Interviewer: The target is small ribosomal subunit protein bS20 from a SAR202 cluster bacterium: MPSAKSTRVSENRRKRKAPILTQTRNYVKKARILIKDGNFDDAKKAVMAAEKSLDKAAQKGVVHKGNAARRKSRLAKQLNDLVKAG

The starting antibody Fv, with each chain numbered sequentially, is: VH: QVQLVQSGAEVKKPGSSVKVSCKASGDTFSDYEISWVRQAPGQGLEWMGGINPGLGITNYAPKFQDTVTITADKSTNTVYMEMRSLRSEDTAVYYCASEDAYGTDGNMFDPWGQGTLVTVSS VL: QSALTQPASVSGSPGQSITISCTGTSSDVREYASVSWYQQHPGKAPKLMIFDDNKRPSGVSNRFSGSKSGNTASLTISGLQVEDEADYYCSSYALKTNRWVFGGGTKLTVL

Predicted starting complex, target first:
């Protein structure tokens, strides 16, 4: 069913990626929240979990491997910046 | 259907500052990263920096690190780019553009704001 | 200059196909980096044509296609129309420096 509610990304992508994308987005969101909270140990665990989910999504082809690499790199930088601020 | 609407054109003197706004309408603001891209007359596109509005975390190209400040106001869904110590070579059209904050919908700039012409002349 | 190199100009006749290249010139922009393409008409904001190397957003004509091989991405426009005359930019992300980069742009002339 074509939908006016589709995102601007392609229809193929939306149909095939919903469960894996939701899981990965949730892990990335949790990592971002814990970085904002400032607890390094919790943030580090959350970043590691997000990195594993991004790698899994890239391996399954639902996220472009370059997108996964970019997001992992930015999360790692944000985590490292938390240590430098502290 | 997110839209980015930028503030109007500015005429500035060398040495002054400018602050350009980019207001996002529609979707949840925290699900986007907002970048600033400039284009001098007859030149190509140049990425200046960006912000994750949910975290307030910025990232700057080294060229702009000392003169540009990007901020966000989550209550108004607005991102600001302030450039200080303006020079005539800073005359350009300044665009804001957004991307998915999670990288899972694709890495691209979509949508773009309409652009803000900043003219720096004596 | 730019870590992404594009030809300064390309030309073609209506109905023909043309290809615009975008080559990564540093190790920081690797062959696996995601590439996007933008069309810009004079006085207008850039418009997304291709993302993730070869995907089209909704509303972009299937005359536009993208591909990537090694360090080189390509935008192909088939069935050229006069309206395709514009500047075209590729973009990607430099992992070591955590910043976006644009190619220098390609002026497409439709003769």
């Amino acid at each position: 069913m074509p939908s006016a509610k589709s995102t601007r990304v392609s229809e193929n992508r939306r149909k095939r990626k919903a469960p894996i994308l939701t899981q990965t987005r949730n892990y990335v969101k949790k990592a971002r929240i814990l970085i904002k909270d400032g607890n390094f140990d919790d943030a580090k665990k959350a970043v590691m979990a997000a990195e594993k989910s991004l790698d899994k999504a890239a391996q399954k082809g639902v996220v472009h491997k370059g997108n996964a690499a970019r997001r992992k790199s930015r999360l790692a930088k944000q985590l490292n910046d938390l240590v430098k601020a502290g | 259907q997110v839209q980015l609407v930028q503030s109007g054109a500015e005429v500035k003197k060398p040495g002054s500052s400018v602050k350009v706004s980019c207001k996002a309408s529609g979707d949840t603001f925290s699900d986007y990263e907002i970048s600033w891209v400039r284009q001098a007359p007859g030149q190509g596109l140049e990425w200046m920096g960006g912000i994750n509005p949910g975290l307030g975390i910025t990232n700057y190209a080294p060229k702009f690190q000392d003169t540009v400040t990007i901020t966000a106001d989550k209550s108004t869904n607005t991102v600001y780019m302030e450039m200080r110590s303006l020079r005539s070579e800073d005359t350009a059209v300044y665009y804001c553009a957004s991307e998915d904050a999670y990288g899972t919908d694709g890495n691209m700039f979509d949508p773009w704001g309409q652009g803000t012409l900043v003219t720096v002349s004596s | 200059q730019s870590a992404l190199t594009q030809p300064a100009s390309v030309s073609g006749s209506p109905g023909q196909s043309i290809t615009i290249s975008c080559t990564g010139t540093s190790s920081d922009v690797r062959e696996y980096a995601s590439v996007s393409w933008y069309q810009q008409h004079p006085g207008k904001a850039p418009k997304l044509m291709i993302f993730d190397d070869n995907k089209r957003p909704s509303g972009v004509s299937n005359r536009f296609s993208g591909s990537k091989s090694g360090n080189t991405a390509s935008l192909t426009i088939s069935g050229l129309q006069v309206e395709d005359e514009a500047d075209y930019y590729c973009s990607s992300y430099a992992l070591k420096t955590n910043r976006w980069v644009f190619g220098g742009g390609t002026k497409l002339t439709v003769l």

Designer: All structures and outcomes here are predicted rather than measured, so real binding may differ.

Interviewer: The first round puts serine in place of VH Gly54 and, in VL, isoleucine in place of Phe51, asparagine in place of Ser58 and arginine in place of Tyr93. On the target, the originals respectively hydrogen-bond to Lys36, touch Val9, graze Arg8 and lie against Arg70 and Arg74. Does this improve binding?

Designer: No, predicted binding is worse, with no reliable placement. Adding arginine beside target arginines may cause repulsion.

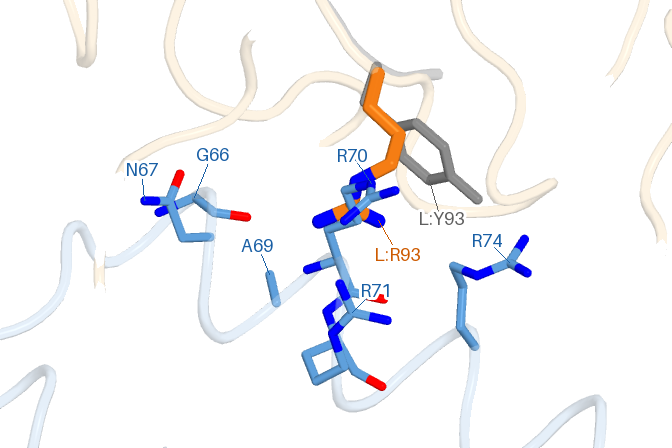
Arginine (orange) in place of VL Tyr93 (gray), near target Arg70 and Arg74 (blue). Dashes in these pictures mark polar contacts in a single prediction; the text goes by what most predictions agree on, which may be fewer bonds.

Interviewer: Next come tyrosine in place of VH Gly54, serine in place of VH Gly106, arginine in place of VL Ser34 and leucine in place of VL Trp100. Gly106 grazes target Asn67, Ser34 hydrogen-bonds to it, and Trp100 touches target Arg70. Does the modelled complex tighten or loosen?

Designer: It loosens. The pose is too uncertain to show why.

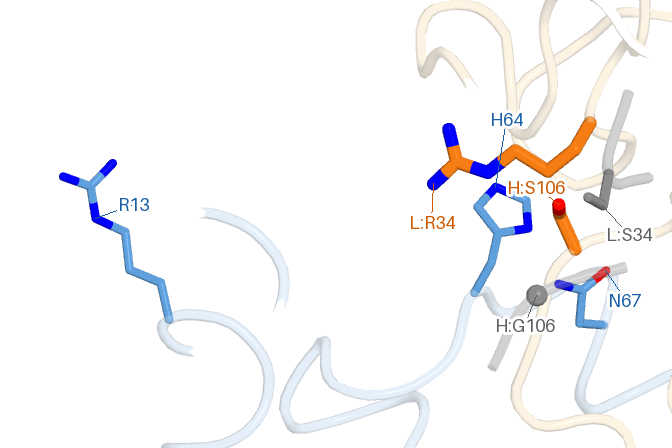
Arginine in place of VL Ser34 and serine in place of VH Gly106, near target His64 and Asn67.

Interviewer: Take lysine in place of VL Ser34, plus tyrosine in place of VH Asp110, which salt-bridges target Arg8. Would ordering that give me a better binder?

Designer: No, a worse one is expected. No dependable pose emerges, but a more positive binder may suit this basic target poorly.

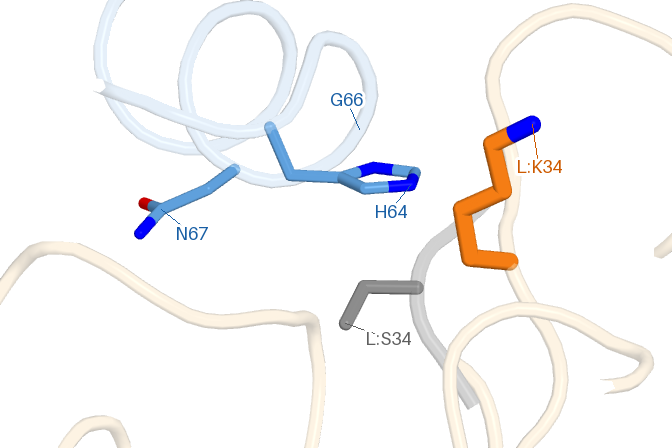
Lysine in place of VL Ser34, near target His64, Gly66 and Asn67.

Interviewer: In VH, consider proline in place of Asp100, glycine in place of Ala101, proline in place of Thr104 and leucine in place of Gly106. Asp100 grazes target Arg71, Ala101's backbone hydrogen-bonds to it, and Thr104 touches target Leu21 and Arg25. Is this worth synthesizing?

Designer: No, it is predicted to bind worse. Its placement is unresolved; two prolines might distort CDR-H3.

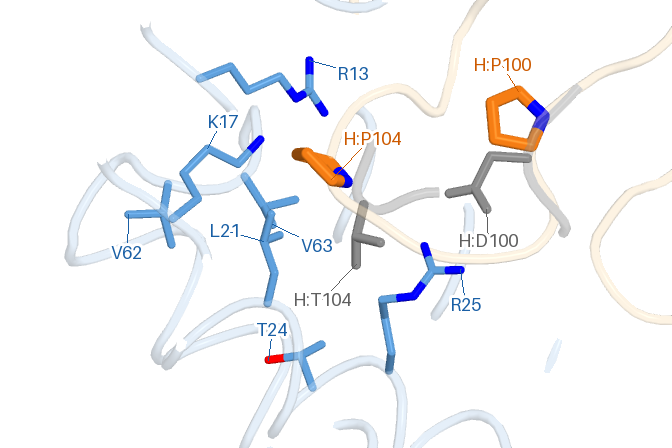
Prolines in place of VH Thr104 and Asp100, near target Leu21, Thr24 and Arg25.

Interviewer: Now VH gets phenylalanine in place of Gly54, tryptophan in place of Leu55, serine in place of Asp100 and glutamine in place of Pro111. Leu55 rests against target Arg32 and Lys36, while Pro111 has no lasting contact. What happens to target engagement?

Designer: Predicted engagement is much stronger, and this becomes the incumbent. Phe54 keeps the backbone hydrogen bond, both rings cover target Arg32 and Lys36, and Trp55 also reaches target Ile35 and Gln78. Ser100 and Gln111 make little contact. Burying the hydrocarbon stretches of arginine and lysine plausibly helps, though no edit is isolated.

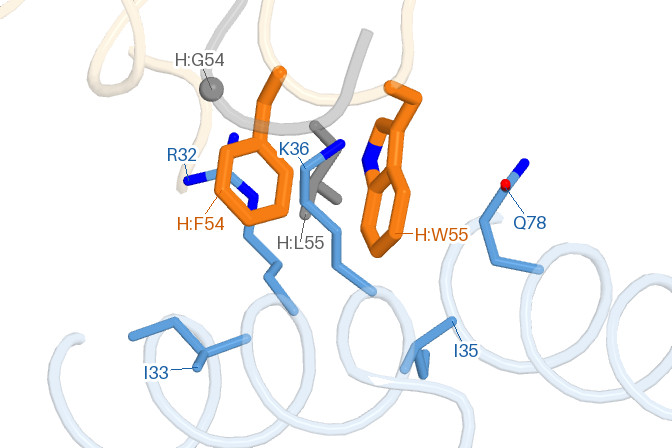
Tryptophan in place of VH Leu55 and phenylalanine in place of VH Gly54, near target Arg32, Ile35 and Lys36.

Interviewer: What about lysine in place of VH Asp105, which salt-bridges target Arg25, and tryptophan in place of VL Tyr93, which touches target Arg70? How does the favourability of binding change?

Designer: It goes down in the model. Trp93 touches target Arg70 and Arg74, but Lys105 only brushes target His64. Losing the salt bridge may outweigh the added packing.

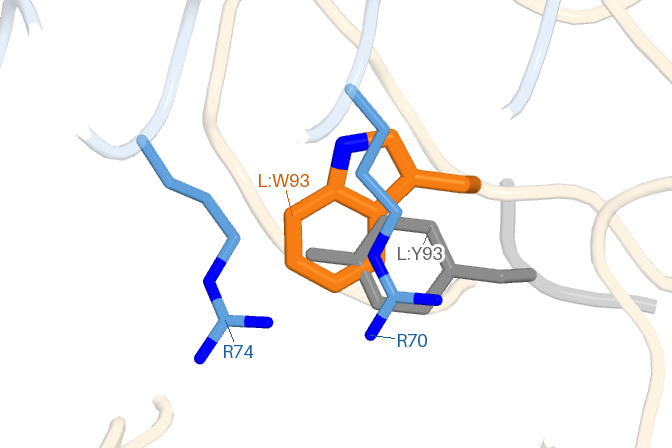
Tryptophan in place of VL Tyr93, near target Arg70 and Arg74.

Interviewer: Try methionine in place of VH Glu99, which salt-bridges target Arg70 and Arg71, and serine in place of VH Gly103, which skims target Asn67 and Arg71. Does binding improve?

Designer: No, predicted binding is far worse, without a trustworthy pose. Methionine cannot balance those arginines' charge, which is one likely cause.

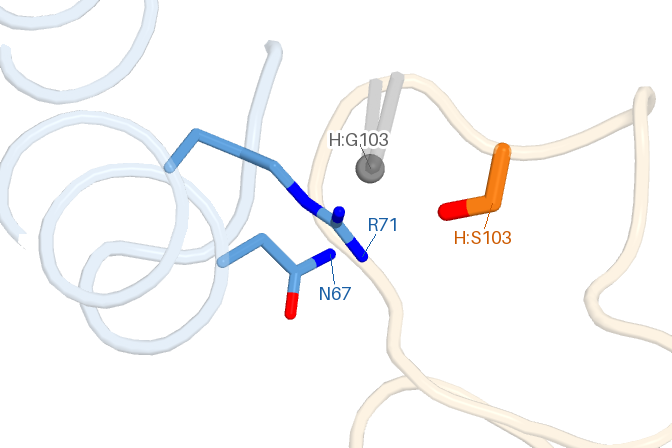
Serine in place of VH Gly103, near target Asn67 and Arg71.

Interviewer: This round combines serine in place of VH Glu99, glycine in place of VH Tyr102, tyrosine in place of VH Thr104 and phenylalanine in place of VL Tyr93. Tyr102 lies across target Arg25, Val28, Lys29 and Arg32, and Thr104 now touches target Thr24. Is the modelled complex tighter or looser?

Designer: Much looser, with no settled arrangement. Removing both an acid and a broadly packed ring could explain it.

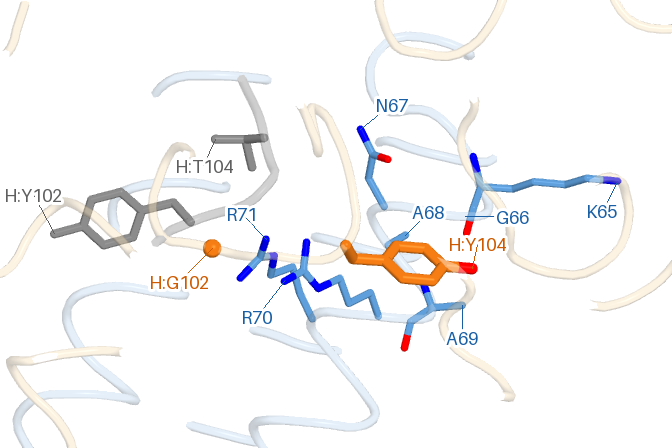
Glycine in place of VH Tyr102 and tyrosine in place of VH Thr104, with target Asn67, Arg70 and Arg71.

Interviewer: Suppose I order lysine in place of VH Ala101 and aspartate in place of VH Gly106, the neighbours of target Arg71 and Asn67. Would I get a better binder?

Designer: No, a far worse one is predicted. The contacts cannot be trusted, though lysine might repel that arginine.

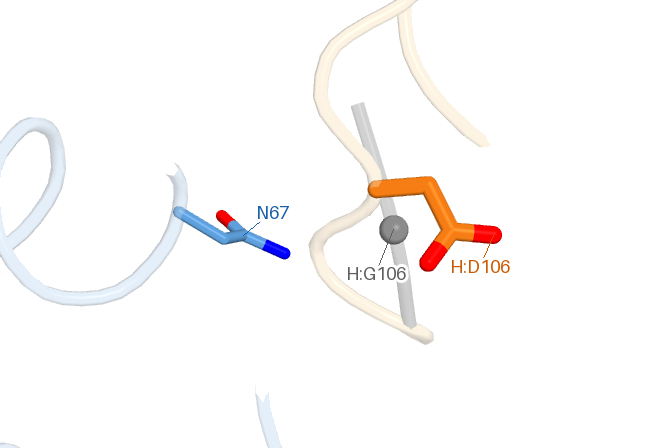
Aspartate in place of VH Gly106, near target Asn67.

Interviewer: Consider arginine in place of VH Tyr102 and isoleucine in place of VL Ser34. The originals hydrogen-bond to target Arg32 and Asn67, respectively. Is that worth making for tighter binding?

Designer: No, expect much weaker binding. Arg102 makes a backbone hydrogen bond to target Arg71 but sits near the like charge of target Arg25. Ile34 touches target His64, Gly66 and Asn67 without serine's hydrogen bond. Repulsion and lost ring packing probably contribute.

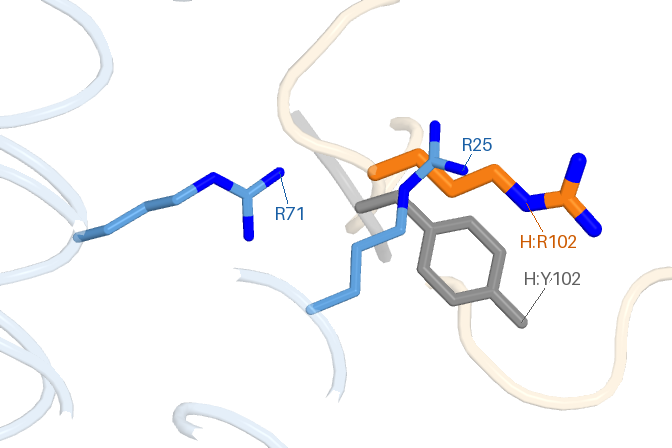
Arginine in place of VH Tyr102, near target Arg25 and Arg71.

Interviewer: Next are tryptophan in place of VH Tyr102, glutamate in place of VH Asp105, serine in place of VH Asn107 and alanine in place of VL Val35. Asn107 touches target Asn67 and hydrogen-bonds to target Arg70; Val35 has no consistent contact. What do you predict for engagement?

Designer: Probably much weaker engagement. The binder shifts: Trp102 meets target Val28 and Arg71, while Glu105 and Ser107 make only glancing contacts, losing the salt bridge and hydrogen bond. This loop may need a precise fit as well as suitable chemistry.

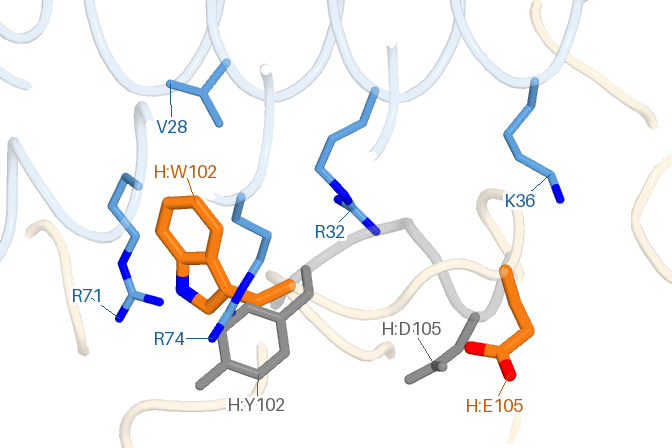
Tryptophan in place of VH Tyr102 and glutamate in place of VH Asp105, near target Val28, Arg32 and Arg71.

Interviewer: How is binding favourability affected by valine in place of VH Asn107 and aspartate in place of VL Ser34, both contacts of target Asn67?

Designer: It falls sharply in the prediction, and the pose is uncertain. Disrupted hydrogen bonds may be responsible.

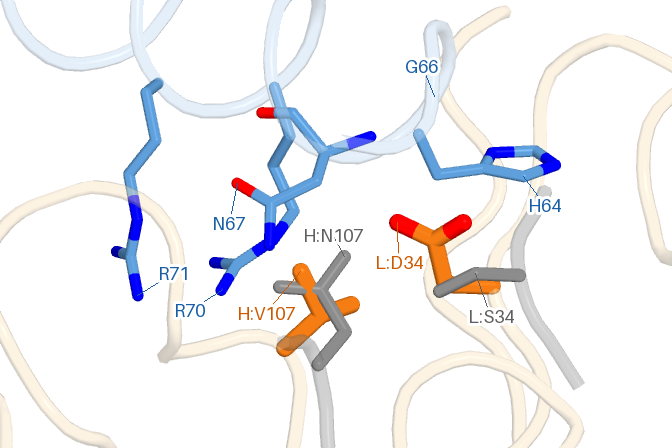
Valine in place of VH Asn107 and aspartate in place of VL Ser34, near target His64, Asn67 and Arg70.

Interviewer: Take tyrosine in place of VH Ser30, tryptophans in place of VH Phe54 and Glu99, and histidine in place of VL Asp53. Ser30's backbone hydrogen-bonds to target Arg32, and Asp53 bonds to target His64. Does this improve binding?

Designer: No, computed binding is far worse, with no clear docking. Crowding or the loss of two acids could account for it.

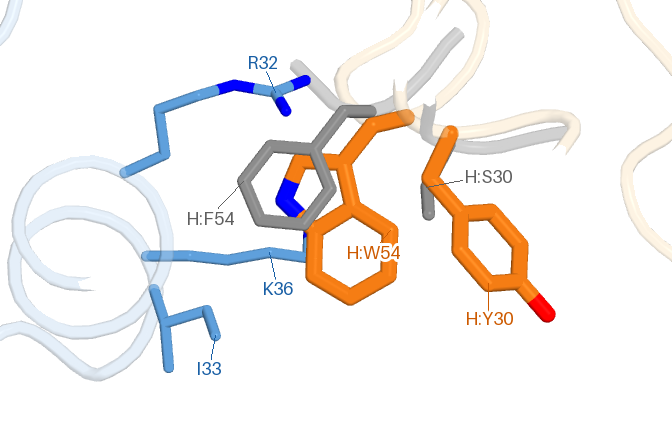
Tryptophan in place of VH Phe54 and tyrosine in place of VH Ser30, near target Arg32, Ile33 and Lys36.

Interviewer: Now put aspartates in place of VH Asn52, which grazes target Arg32 and Arg74, and VH Ser100, which grazes target Arg71. Does the modelled complex tighten or loosen?

Designer: It tightens greatly, giving a new incumbent. Asp52 salt-bridges target Arg32. The restored Asp100 salt-bridges target Arg25, and its backbone hydrogen-bonds to target Arg71. Turning marginal contacts into charge pairs probably helps, though the two edits cannot be separated.

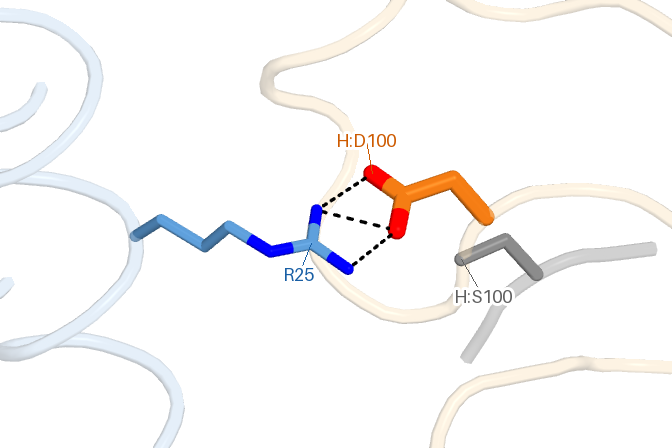
Aspartate in place of VH Ser100, near target Arg25.

Interviewer: What about leucine in place of VH Trp55, now against target Arg32, Ile35, Arg74 and Gln78, and valine in place of VL Tyr93, against target Arg70? Would ordering that give me a better binder?

Designer: Yes, a better one is predicted, and it becomes the incumbent. The restored Leu55 touches target Arg32 and Lys36, and Val93 still meets target Arg70. VL Asn98 gains a hydrogen bond to that arginine, while VH Glu33 loses its bridge to it. Smaller side chains may let neighbours settle, but the contacts don't clearly explain the gain.

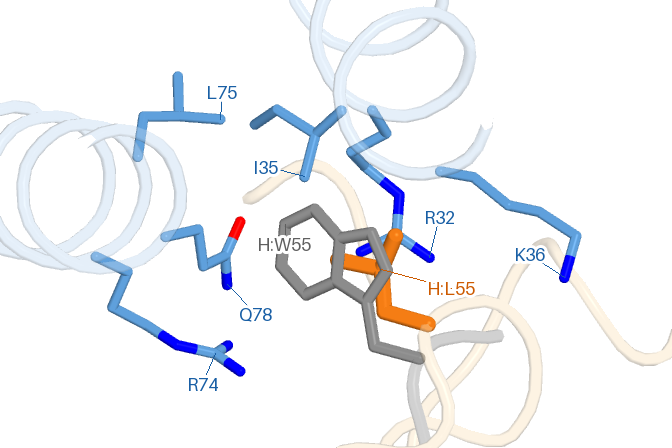
Leucine in place of VH Trp55, near target Arg32, Ile35 and Lys36.

Interviewer: Consider threonine in place of VH Asp31, glutamate in place of VH Phe54, and glutamines in place of VH Tyr102 and VL Val93. Asp31 skims target Arg25, Phe54 covers target Arg32, Ile33 and Lys36, and the others pack as before. Is this worth synthesizing?

Designer: No, it is expected to bind far worse. No convincing pose appears, perhaps because polar side chains replace so much packing surface.

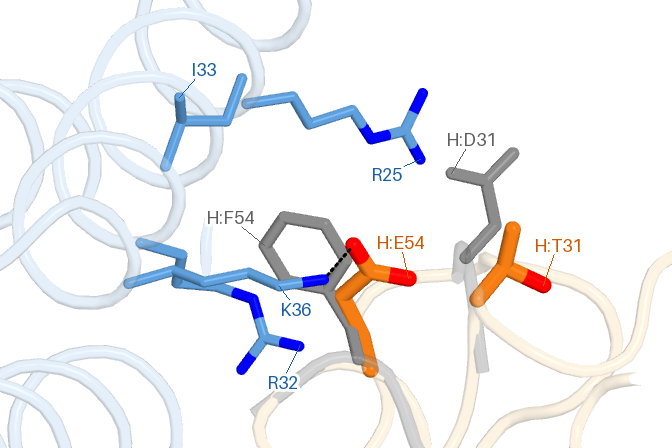
Glutamate in place of VH Phe54 and threonine in place of VH Asp31, near target Arg25, Arg32 and Lys36.

Interviewer: Which design comes out best?

Designer: The incumbent from round fifteen, predicted to bind far better than the start. It carries aspartate in place of VH Asn52, phenylalanine in place of VH Gly54 and valine in place of VL Tyr93: VH: QVQLVQSGAEVKKPGSSVKVSCKASGDTFSDYEISWVRQAPGQGLEWMGGIDPFLGITNYAPKFQDTVTITADKSTNTVYMEMRSLRSEDTAVYYCASEDAYGTDGNMFDQWGQGTLVTVSS VL: QSALTQPASVSGSPGQSITISCTGTSSDVREYASVSWYQQHPGKAPKLMIFDDNKRPSGVSNRFSGSKSGNTASLTISGLQVEDEADYYCSSVALKTNRWVFGGGTKLTVL

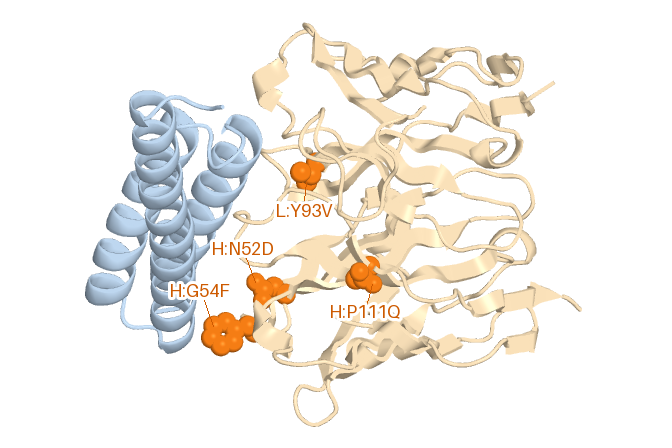
The whole final complex, with the target pale blue, the binder pale orange and side chains that differ from the start as orange spheres.

Interviewer: What does this target want from a binder?

Designer: The predictions favor acids facing its arginines: VH Glu33 for target Arg71 and Arg74, VH Asp52 for target Arg32, VH Glu99 for target Arg70, and VH Asp100 and Asp105 for target Arg25. They favor aromatic or hydrophobic packing from VH Phe54, Leu55 and Tyr102 along the target helix from Arg25 to Lys36. Around target Asn67 and Arg70, they favor compact VL Val93 and small hydrogen-bonding residues, namely VL Ser34, VL Asn98 and VH Asn107.

They argue against adding positive charge, replacing VH Glu99 or Tyr102, and enlarging VL Ser34 or VH Gly106. Since every round combines edits, each of these single-position preferences remains an inference.